A binder at this site faces mixed chemistry: greasy side chains lie beside charged arginines and exposed backbone, and covering one can strip water from the others. The target is a MoaD/ThiS family protein from a Chloroflexota bacterium. All structures and outcomes here are computed rather than measured, and real binding may differ.

Target sequence: MARVTLYGGLRRLGRASGQEAPGATVRVVLNTLCATNVELARALLDGNGDLRPHVRVLVNGRDIELMRRLDTPLDESDQVAIFPPIAGGGQQYGRGMK

Starting binder: SEEEREENEQFAISLVELADELAEALGVDRRLIRRIVRKAVKLLRSGKMSREEAEKFFNRLIDAATRGGEPEAFERLLKRLD

This is the structural model for those sequences.
Amino acid sequence: MARVTLYGGLRRLGRASGQEAPGATVRVVLNTLCATNVELARALLDGNGDLRPHVRVLVNGRDIELMRRLDTPLDESDQVAIFPPIAGGGQQYGRGMK
Amino acid sequence: SEEEREENEQFAISLVELADELAEALGVDRRLIRRIVRKAVKLLRSGKMSREEAEKFFNRLIDAATRGGEPEAFERLLKRLD
């Protein structure tokens, strides 16, 4: 299981100290996290299951865009950090969409 | 308006927090990231930069930080705030 930490406004959608999620790739790990958390799924994924624009996923401090993106392989030693898009138009995850 | 100033302040607070988390996650020099963010936030709080402009600026900052940005990329971003 890789260790996943959510940052920014995403902190309220998960555990601040991180959480473990099973998956052999970033795609599987994200799907596991989002399967039980619809609000997280909305924040991270579009309707096709791809990352929303400007959502950043780092594996051991390196952006998956420099690797294999969602097909980037993971193992138990990997640390995954997820950052939200920055939105100045009145939509911030700390403020809520409610 | 007061509502817009309050929204700018809340956005500014969130950007400062995000900058600290980004620096921690990336292992980069926090001083440069913090300096860039502080200058941008000052412009936002004073009304010289809109939230929309700050959003675009910070997305560029994060892209530079997460996609192999060199120190020169951060210095260019800092210069854009001058």

This 82-residue minibinder meets the target with helices 1 and 3. Each design makes swaps in the template, the best binder up to that point, and is compared with it.

Problem: What do S14→N and L15→M do in helix 1?

Solution: The pair is predicted to improve binding. S14 has no steady contact, whereas N14 hydrogen-bonds to the backbone of target I86. M15 rests against I86 as the leucine did. The new bond is a plausible cause, though neither swap is tested alone. This design becomes the template.

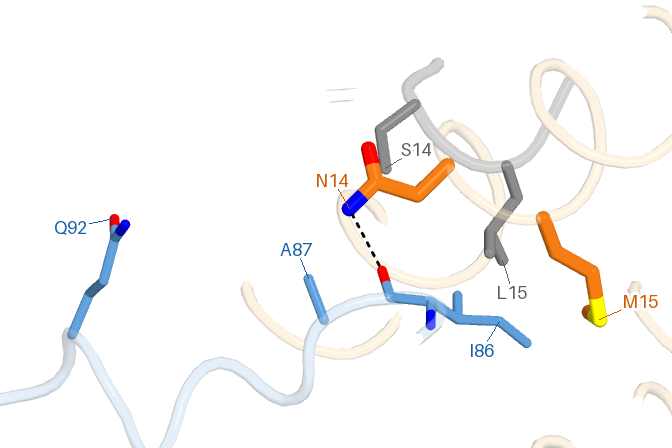
S14→N and L15→M near target I86, A87 and Q92, with old side chains gray, new ones orange and target residues blue. The close-ups each come from a single predicted structure, whose polar contacts are dashed; some don't hold up in repeat predictions, and the text doesn't count them.

Problem: Does E3→Y, early in helix 1, matter?

Solution: Predicted affinity is about the same. Neither side chain holds a steady target contact, and the template stays.

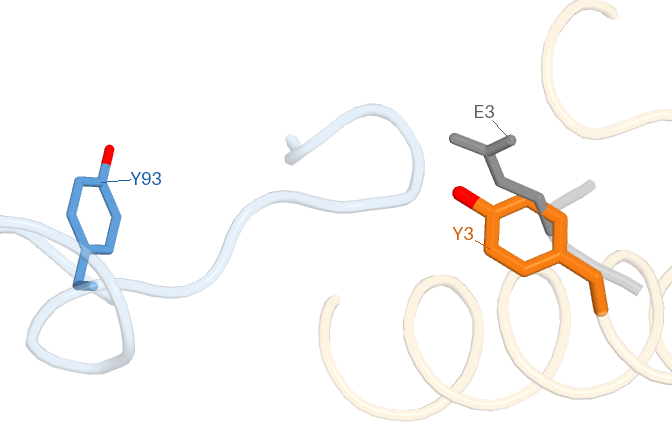
E3→Y with target Y93.

Problem: What follows from N59→D in helix 3?

Solution: The modelled interaction gets stronger. D59 keeps the asparagine's hydrogen bond to target H54 and its backbone bond to target R56, and adds a salt bridge to that arginine. Adding charge without changing shape probably explains the gain. The template takes on D59.

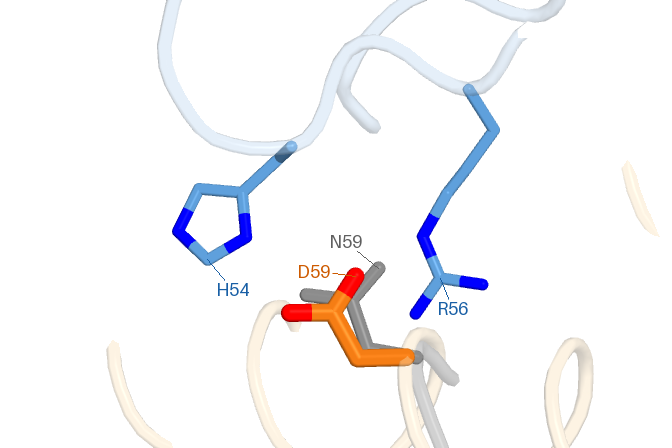
N59→D beside target H54 and R56.

Problem: How do E21→I and L22→Y fare in helix 1?

Solution: Predicted affinity falls sharply. E21 lies against target Y7, hydrogen-bonds to the target's G8 backbone and pairs with its R11, while L22 touches target F83. The binder now sits differently, with I21 at target R56 and Y22 at target I86. Lost polar bonds or added bulk could be responsible. Both swaps are dropped.

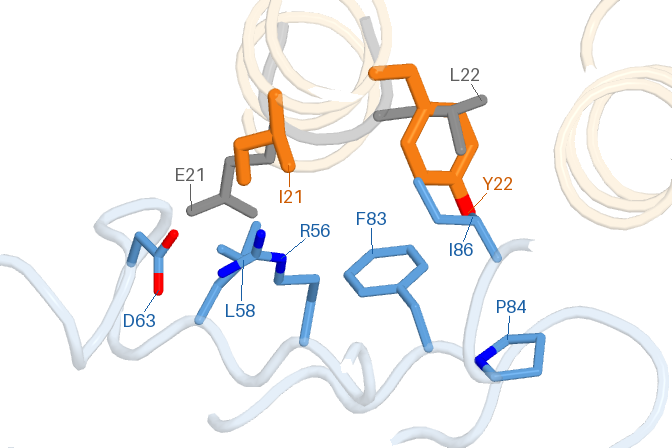
E21→I and L22→Y near target R56, F83 and I86, with the old binder laid onto the new pose.

Problem: What about N14→P with F58→W?

Solution: This design is predicted to bind much more weakly. Both positions still touch target I86, but the bonds from binder N14 and E55 to its backbone disappear. Proline cannot donate a hydrogen bond and strains helices, though the larger tryptophan may also contribute. The template stands.

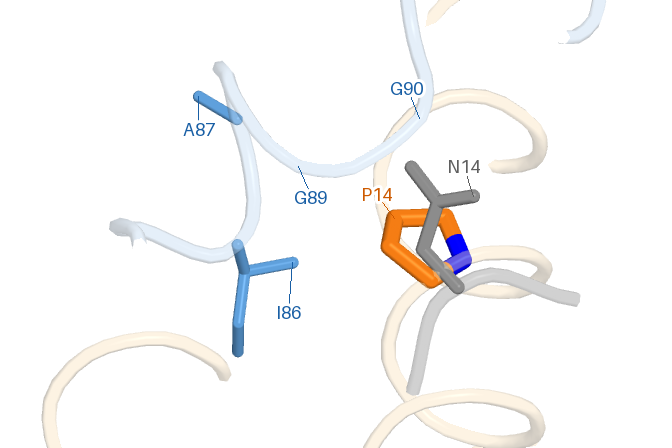
N14→P near target I86 and A87.

Problem: What happens with L22→P and E55→D?

Solution: The swaps are predicted to impair binding severely, and the model cannot place the binder reliably. In the template, L22 meets target F83, while E55 lies along target H54, P85 and I86 and bonds to the I86 and A87 backbone. A distorted helix or a shortened reach could undo this. Neither swap is kept.

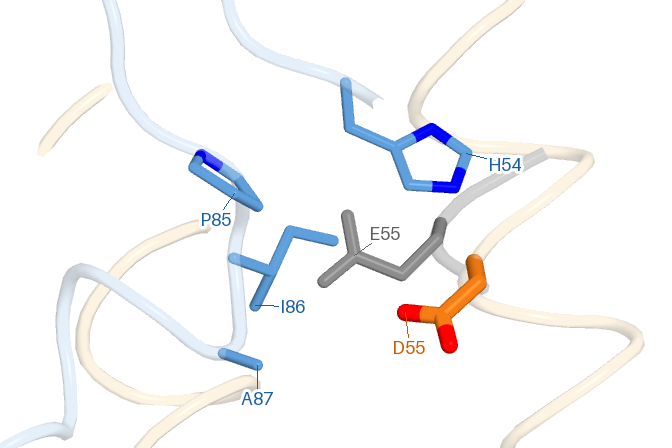
E55→D near target H54, P85, I86 and A87, laid onto the template's pose.

Problem: What is the effect of F11→E and R67→E?

Solution: The modelled interaction is essentially unchanged. E11 still touches target I86 but loses the phenylalanine's contact with target A87, and E67 gives up the arginine's contact with target L66. These contacts seem dispensable. The template remains.

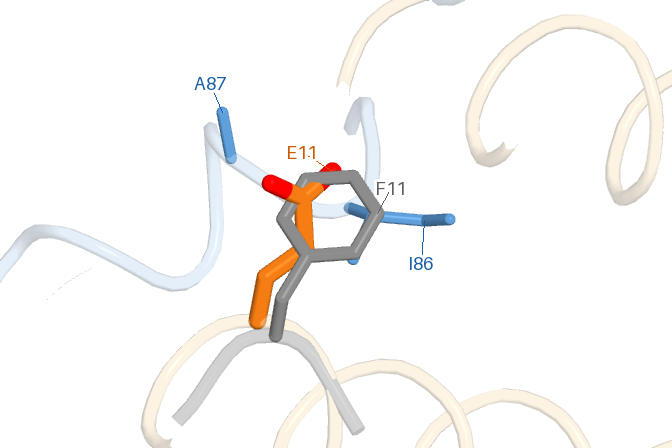
F11→E beside target I86 and A87.

Problem: How does the binder respond to E3→R and A25→Y?

Solution: Predicted affinity drops steeply. Position 3 still has no steady partner. A25 touches only target Y7, whereas Y25 also reaches target L58, G61, A81 and F83, bonding to the G61 backbone. Yet the binder shifts, and its N14 loses the bond to target I86. The tyrosine may gain contacts by displacing the helix. The design is set aside.

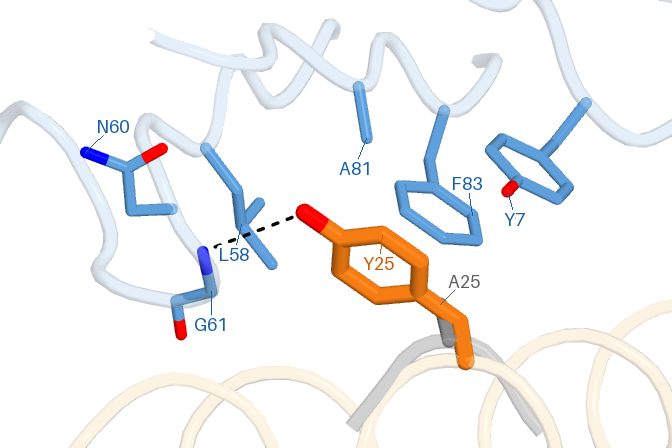
A25→Y among target Y7, L58, G61, A81 and F83.

Problem: What does L22→Q do by itself?

Solution: It is predicted to diminish binding greatly, leaving the binder's placement uncertain. Leucine offers target F83 a nonpolar surface, which a polar amide probably cannot replace. The template keeps L22.

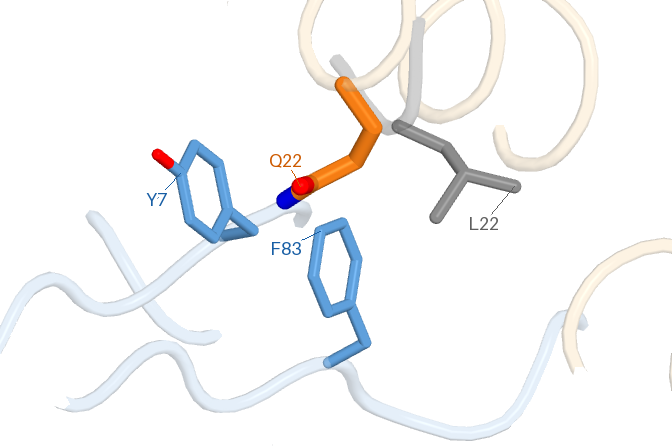
L22→Q near target Y7 and F83, laid onto the template's pose.

Problem: And T66→V, in helix 3?

Solution: Predicted affinity holds level. Valine has threonine's branched shape and likewise touches target L58, so the hydroxyl appears unnecessary. T66 stays.

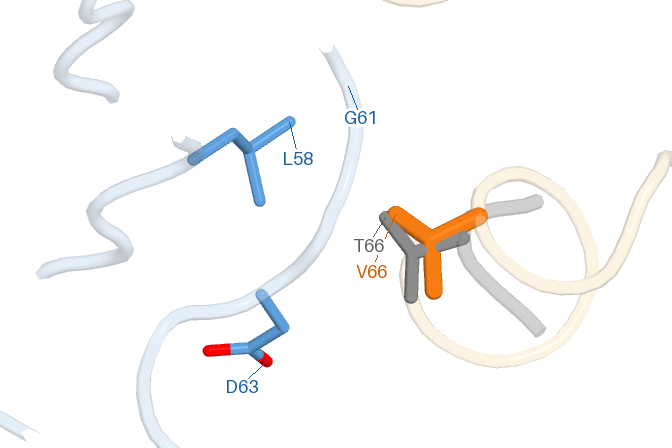
T66→V near target L58, G61 and D63.

Problem: What comes of E21→T with I62→H?

Solution: The modelled interaction gets far weaker, with no dependable binding arrangement. Threonine is short and uncharged, ill suited to replacing E21's bonds to target G8 and R11. Histidine also alters the surface that I62 offers target R56, so the cause is unresolved. Both are discarded.

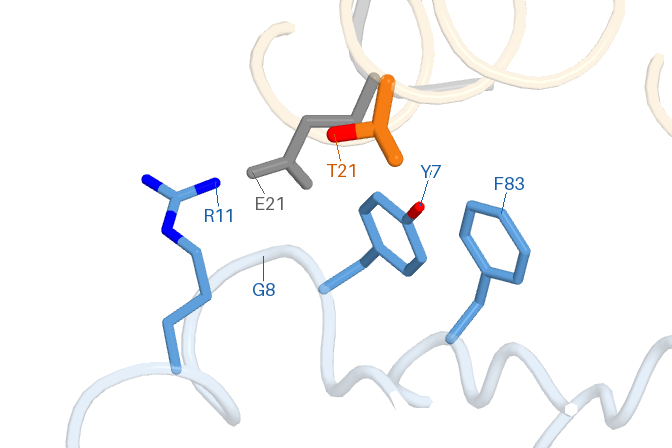
E21→T near target Y7, G8 and R11.

Problem: How do E21→Q and L22→A compare with the template?

Solution: They are predicted to impair binding heavily. Q21 retains the contacts with target Y7 and G8 but loses the salt bridge to target R11, which binder E17 picks up. A22 still touches target F83, with less surface, and binder E55 loses its bonds to the target backbone. Charge, size or both may matter. The template is retained.

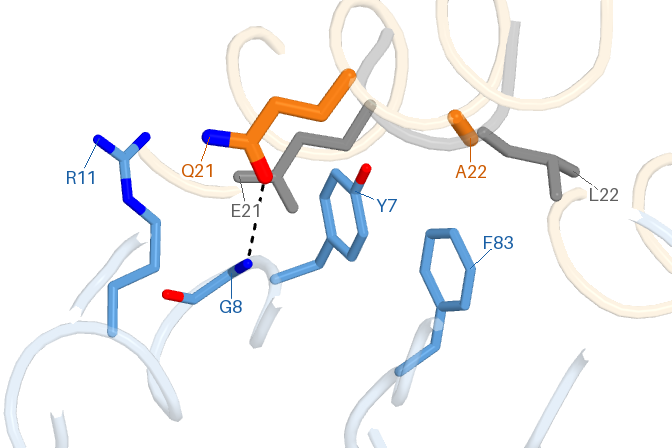
E21→Q and L22→A near target Y7, G8, R11 and F83.

Problem: What results from E21→K and D59→T?

Solution: Predicted affinity falls a long way, and the model finds no convincing placement. The swaps remove the acids paired with target R11 and R56, and lysine may repel R11. Neither is carried forward.

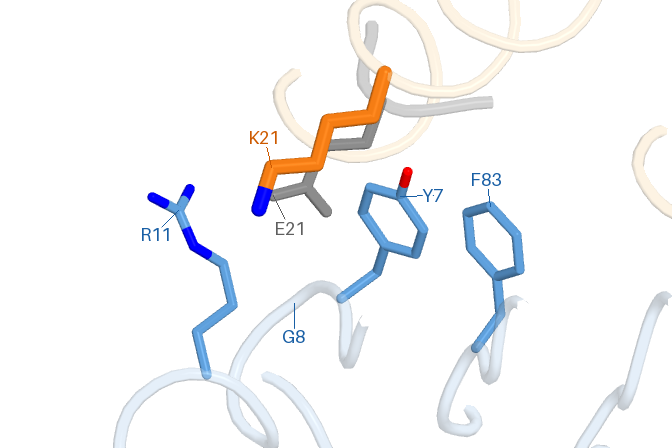
E21→K near target Y7, G8 and R11, laid onto the template's pose.

Problem: What do N14→H and M15→L bring?

Solution: The design is predicted to bind far more weakly. The binder shifts, H14 touches target G89 instead of bonding to the backbone of target I86, and L15 only grazes I86. The lost bond is again a plausible cause, but is not isolated. N14 and M15 remain.

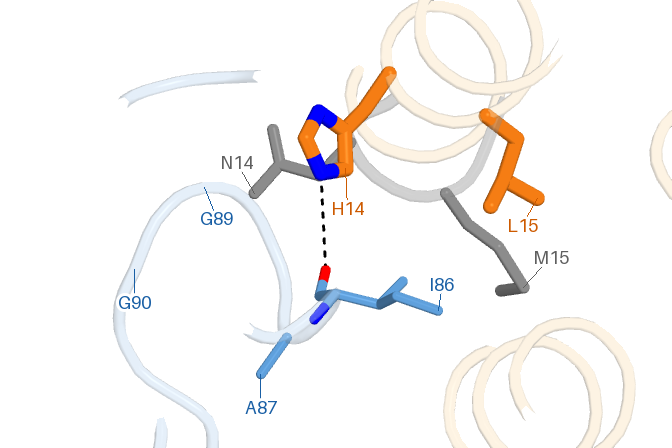
N14→H and M15→L near target I86, A87 and G89.

Problem: Does I62→V change anything?

Solution: Predicted binding is much the same. The smaller valine still lies against target R56, so the extra carbon seems to matter little. The template keeps I62.

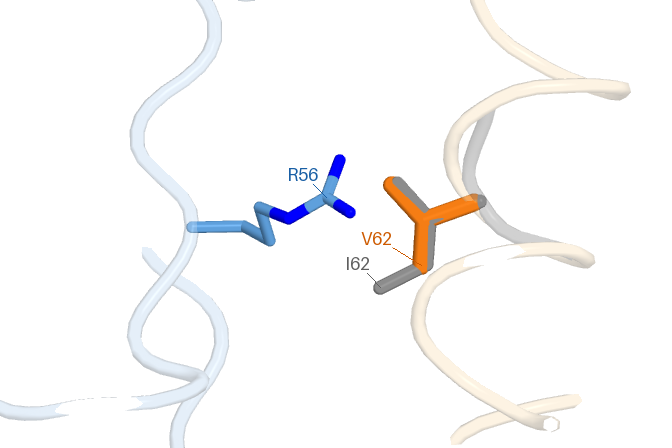
I62→V beside target R56.

Problem: What if the acids trade places, with E55→D and D59→E?

Solution: The modelled interaction gets much weaker. D55 only brushes target H54 and I86 and loses the glutamate's bonds to the target backbone. E59 keeps the H54 hydrogen bond and the salt bridge to target R56, but its backbone bond to R56 goes. Total charge is unchanged, which points to side-chain length. The template stays.

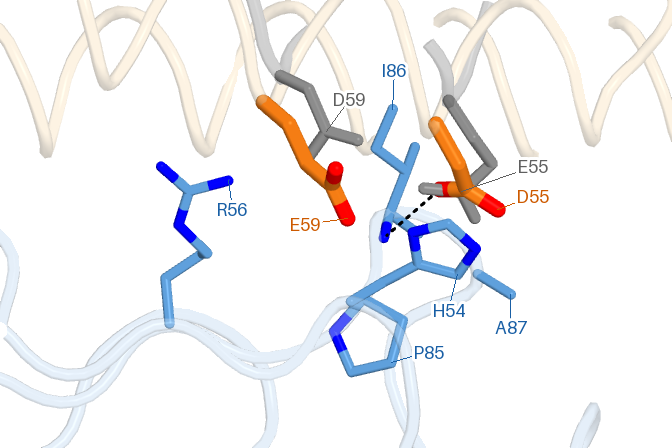
E55→D and D59→E near target H54, R56, I86 and A87.

Problem: How do A25→H and D63→G fare?

Solution: Together they are predicted to boost binding. H25 adds a hydrogen bond to target Y7 and a contact with target A81, perhaps fitting where the larger tyrosine did not. G63 gives up a salt bridge to target R56 but also removes an acid close to the target's own D63. Either the new bond or relieved repulsion could account for the gain. This design becomes the template.

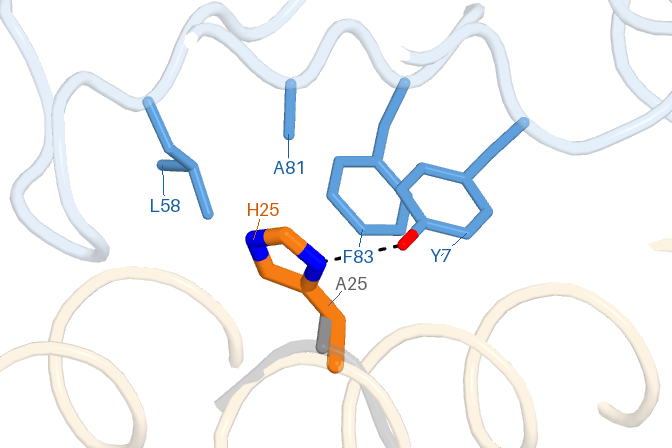
A25→H near target Y7, L58, A81 and F83.

Problem: What follows from F11→L and E55→R?

Solution: Predicted affinity falls markedly. The binder shifts, and L11 touches target I86 and G88 rather than I86 and A87. R55 bonds to the target backbone at G88 instead of I86 and A87, and binder N14 moves its bond from I86 to A87. Since position 11 tolerated glutamate earlier, the charge reversal at 55 is the likelier cause. Both swaps are dropped.

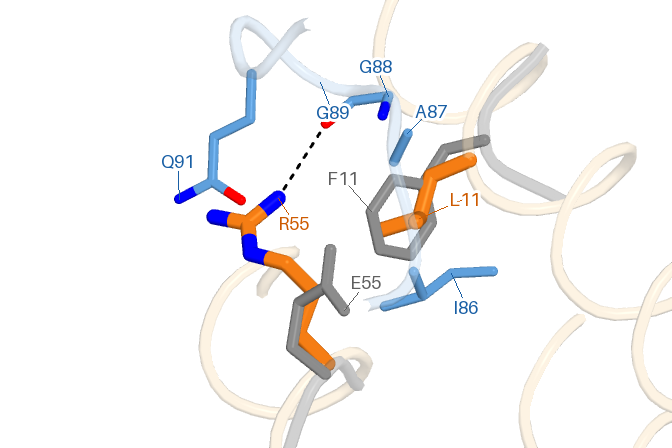
E55→R and F11→L near target I86, A87 and G88, with the old binder laid onto the new pose.

The best design overall carries S14→N, L15→M, A25→H, N59→D and D63→G. It is predicted to bind far more tightly than the starting binder, with a confidently modelled interface.

Final binder: SEEEREENEQFAINMVELADELAEHLGVDRRLIRRIVRKAVKLLRSGKMSREEAEKFFDRLIGAATRGGEPEAFERLLKRLD

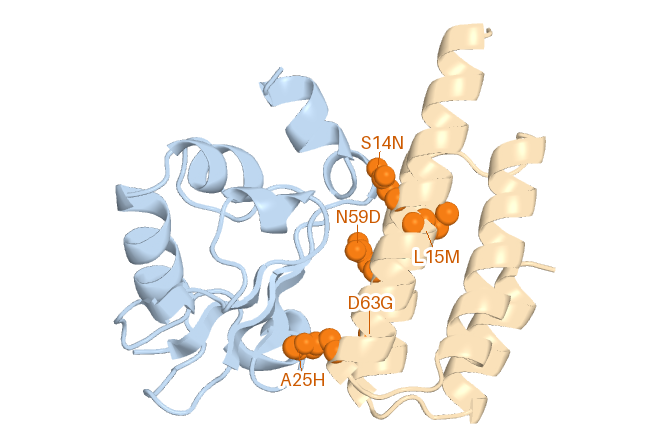
The whole final complex, with the target pale blue, the binder pale orange and side chains that differ from the start as orange spheres.

The predictions favor a binder that surrounds target I86 with nonpolar side chains, here F11, M15, L18 and F58, while N14 and E55 hydrogen-bond to the target backbone there. They favor leucine at binder position 22 against target F83, and aspartate at 59 for target H54 and R56, both supported by single swaps. Glutamate at 21 facing target R11, and histidine at 25 beside target Y7 together with glycine at 63, are also favored, though these and the choices at 14 and 55 rest on paired swaps.

Binder positions 3, 11, 62, 66 and 67 tolerate at least some change. The predictions argue against a polar residue at 22, prolines in helix 1, removing or resizing the acids at 21, 55 and 59, and bulk that gains contacts while moving the binder out of place.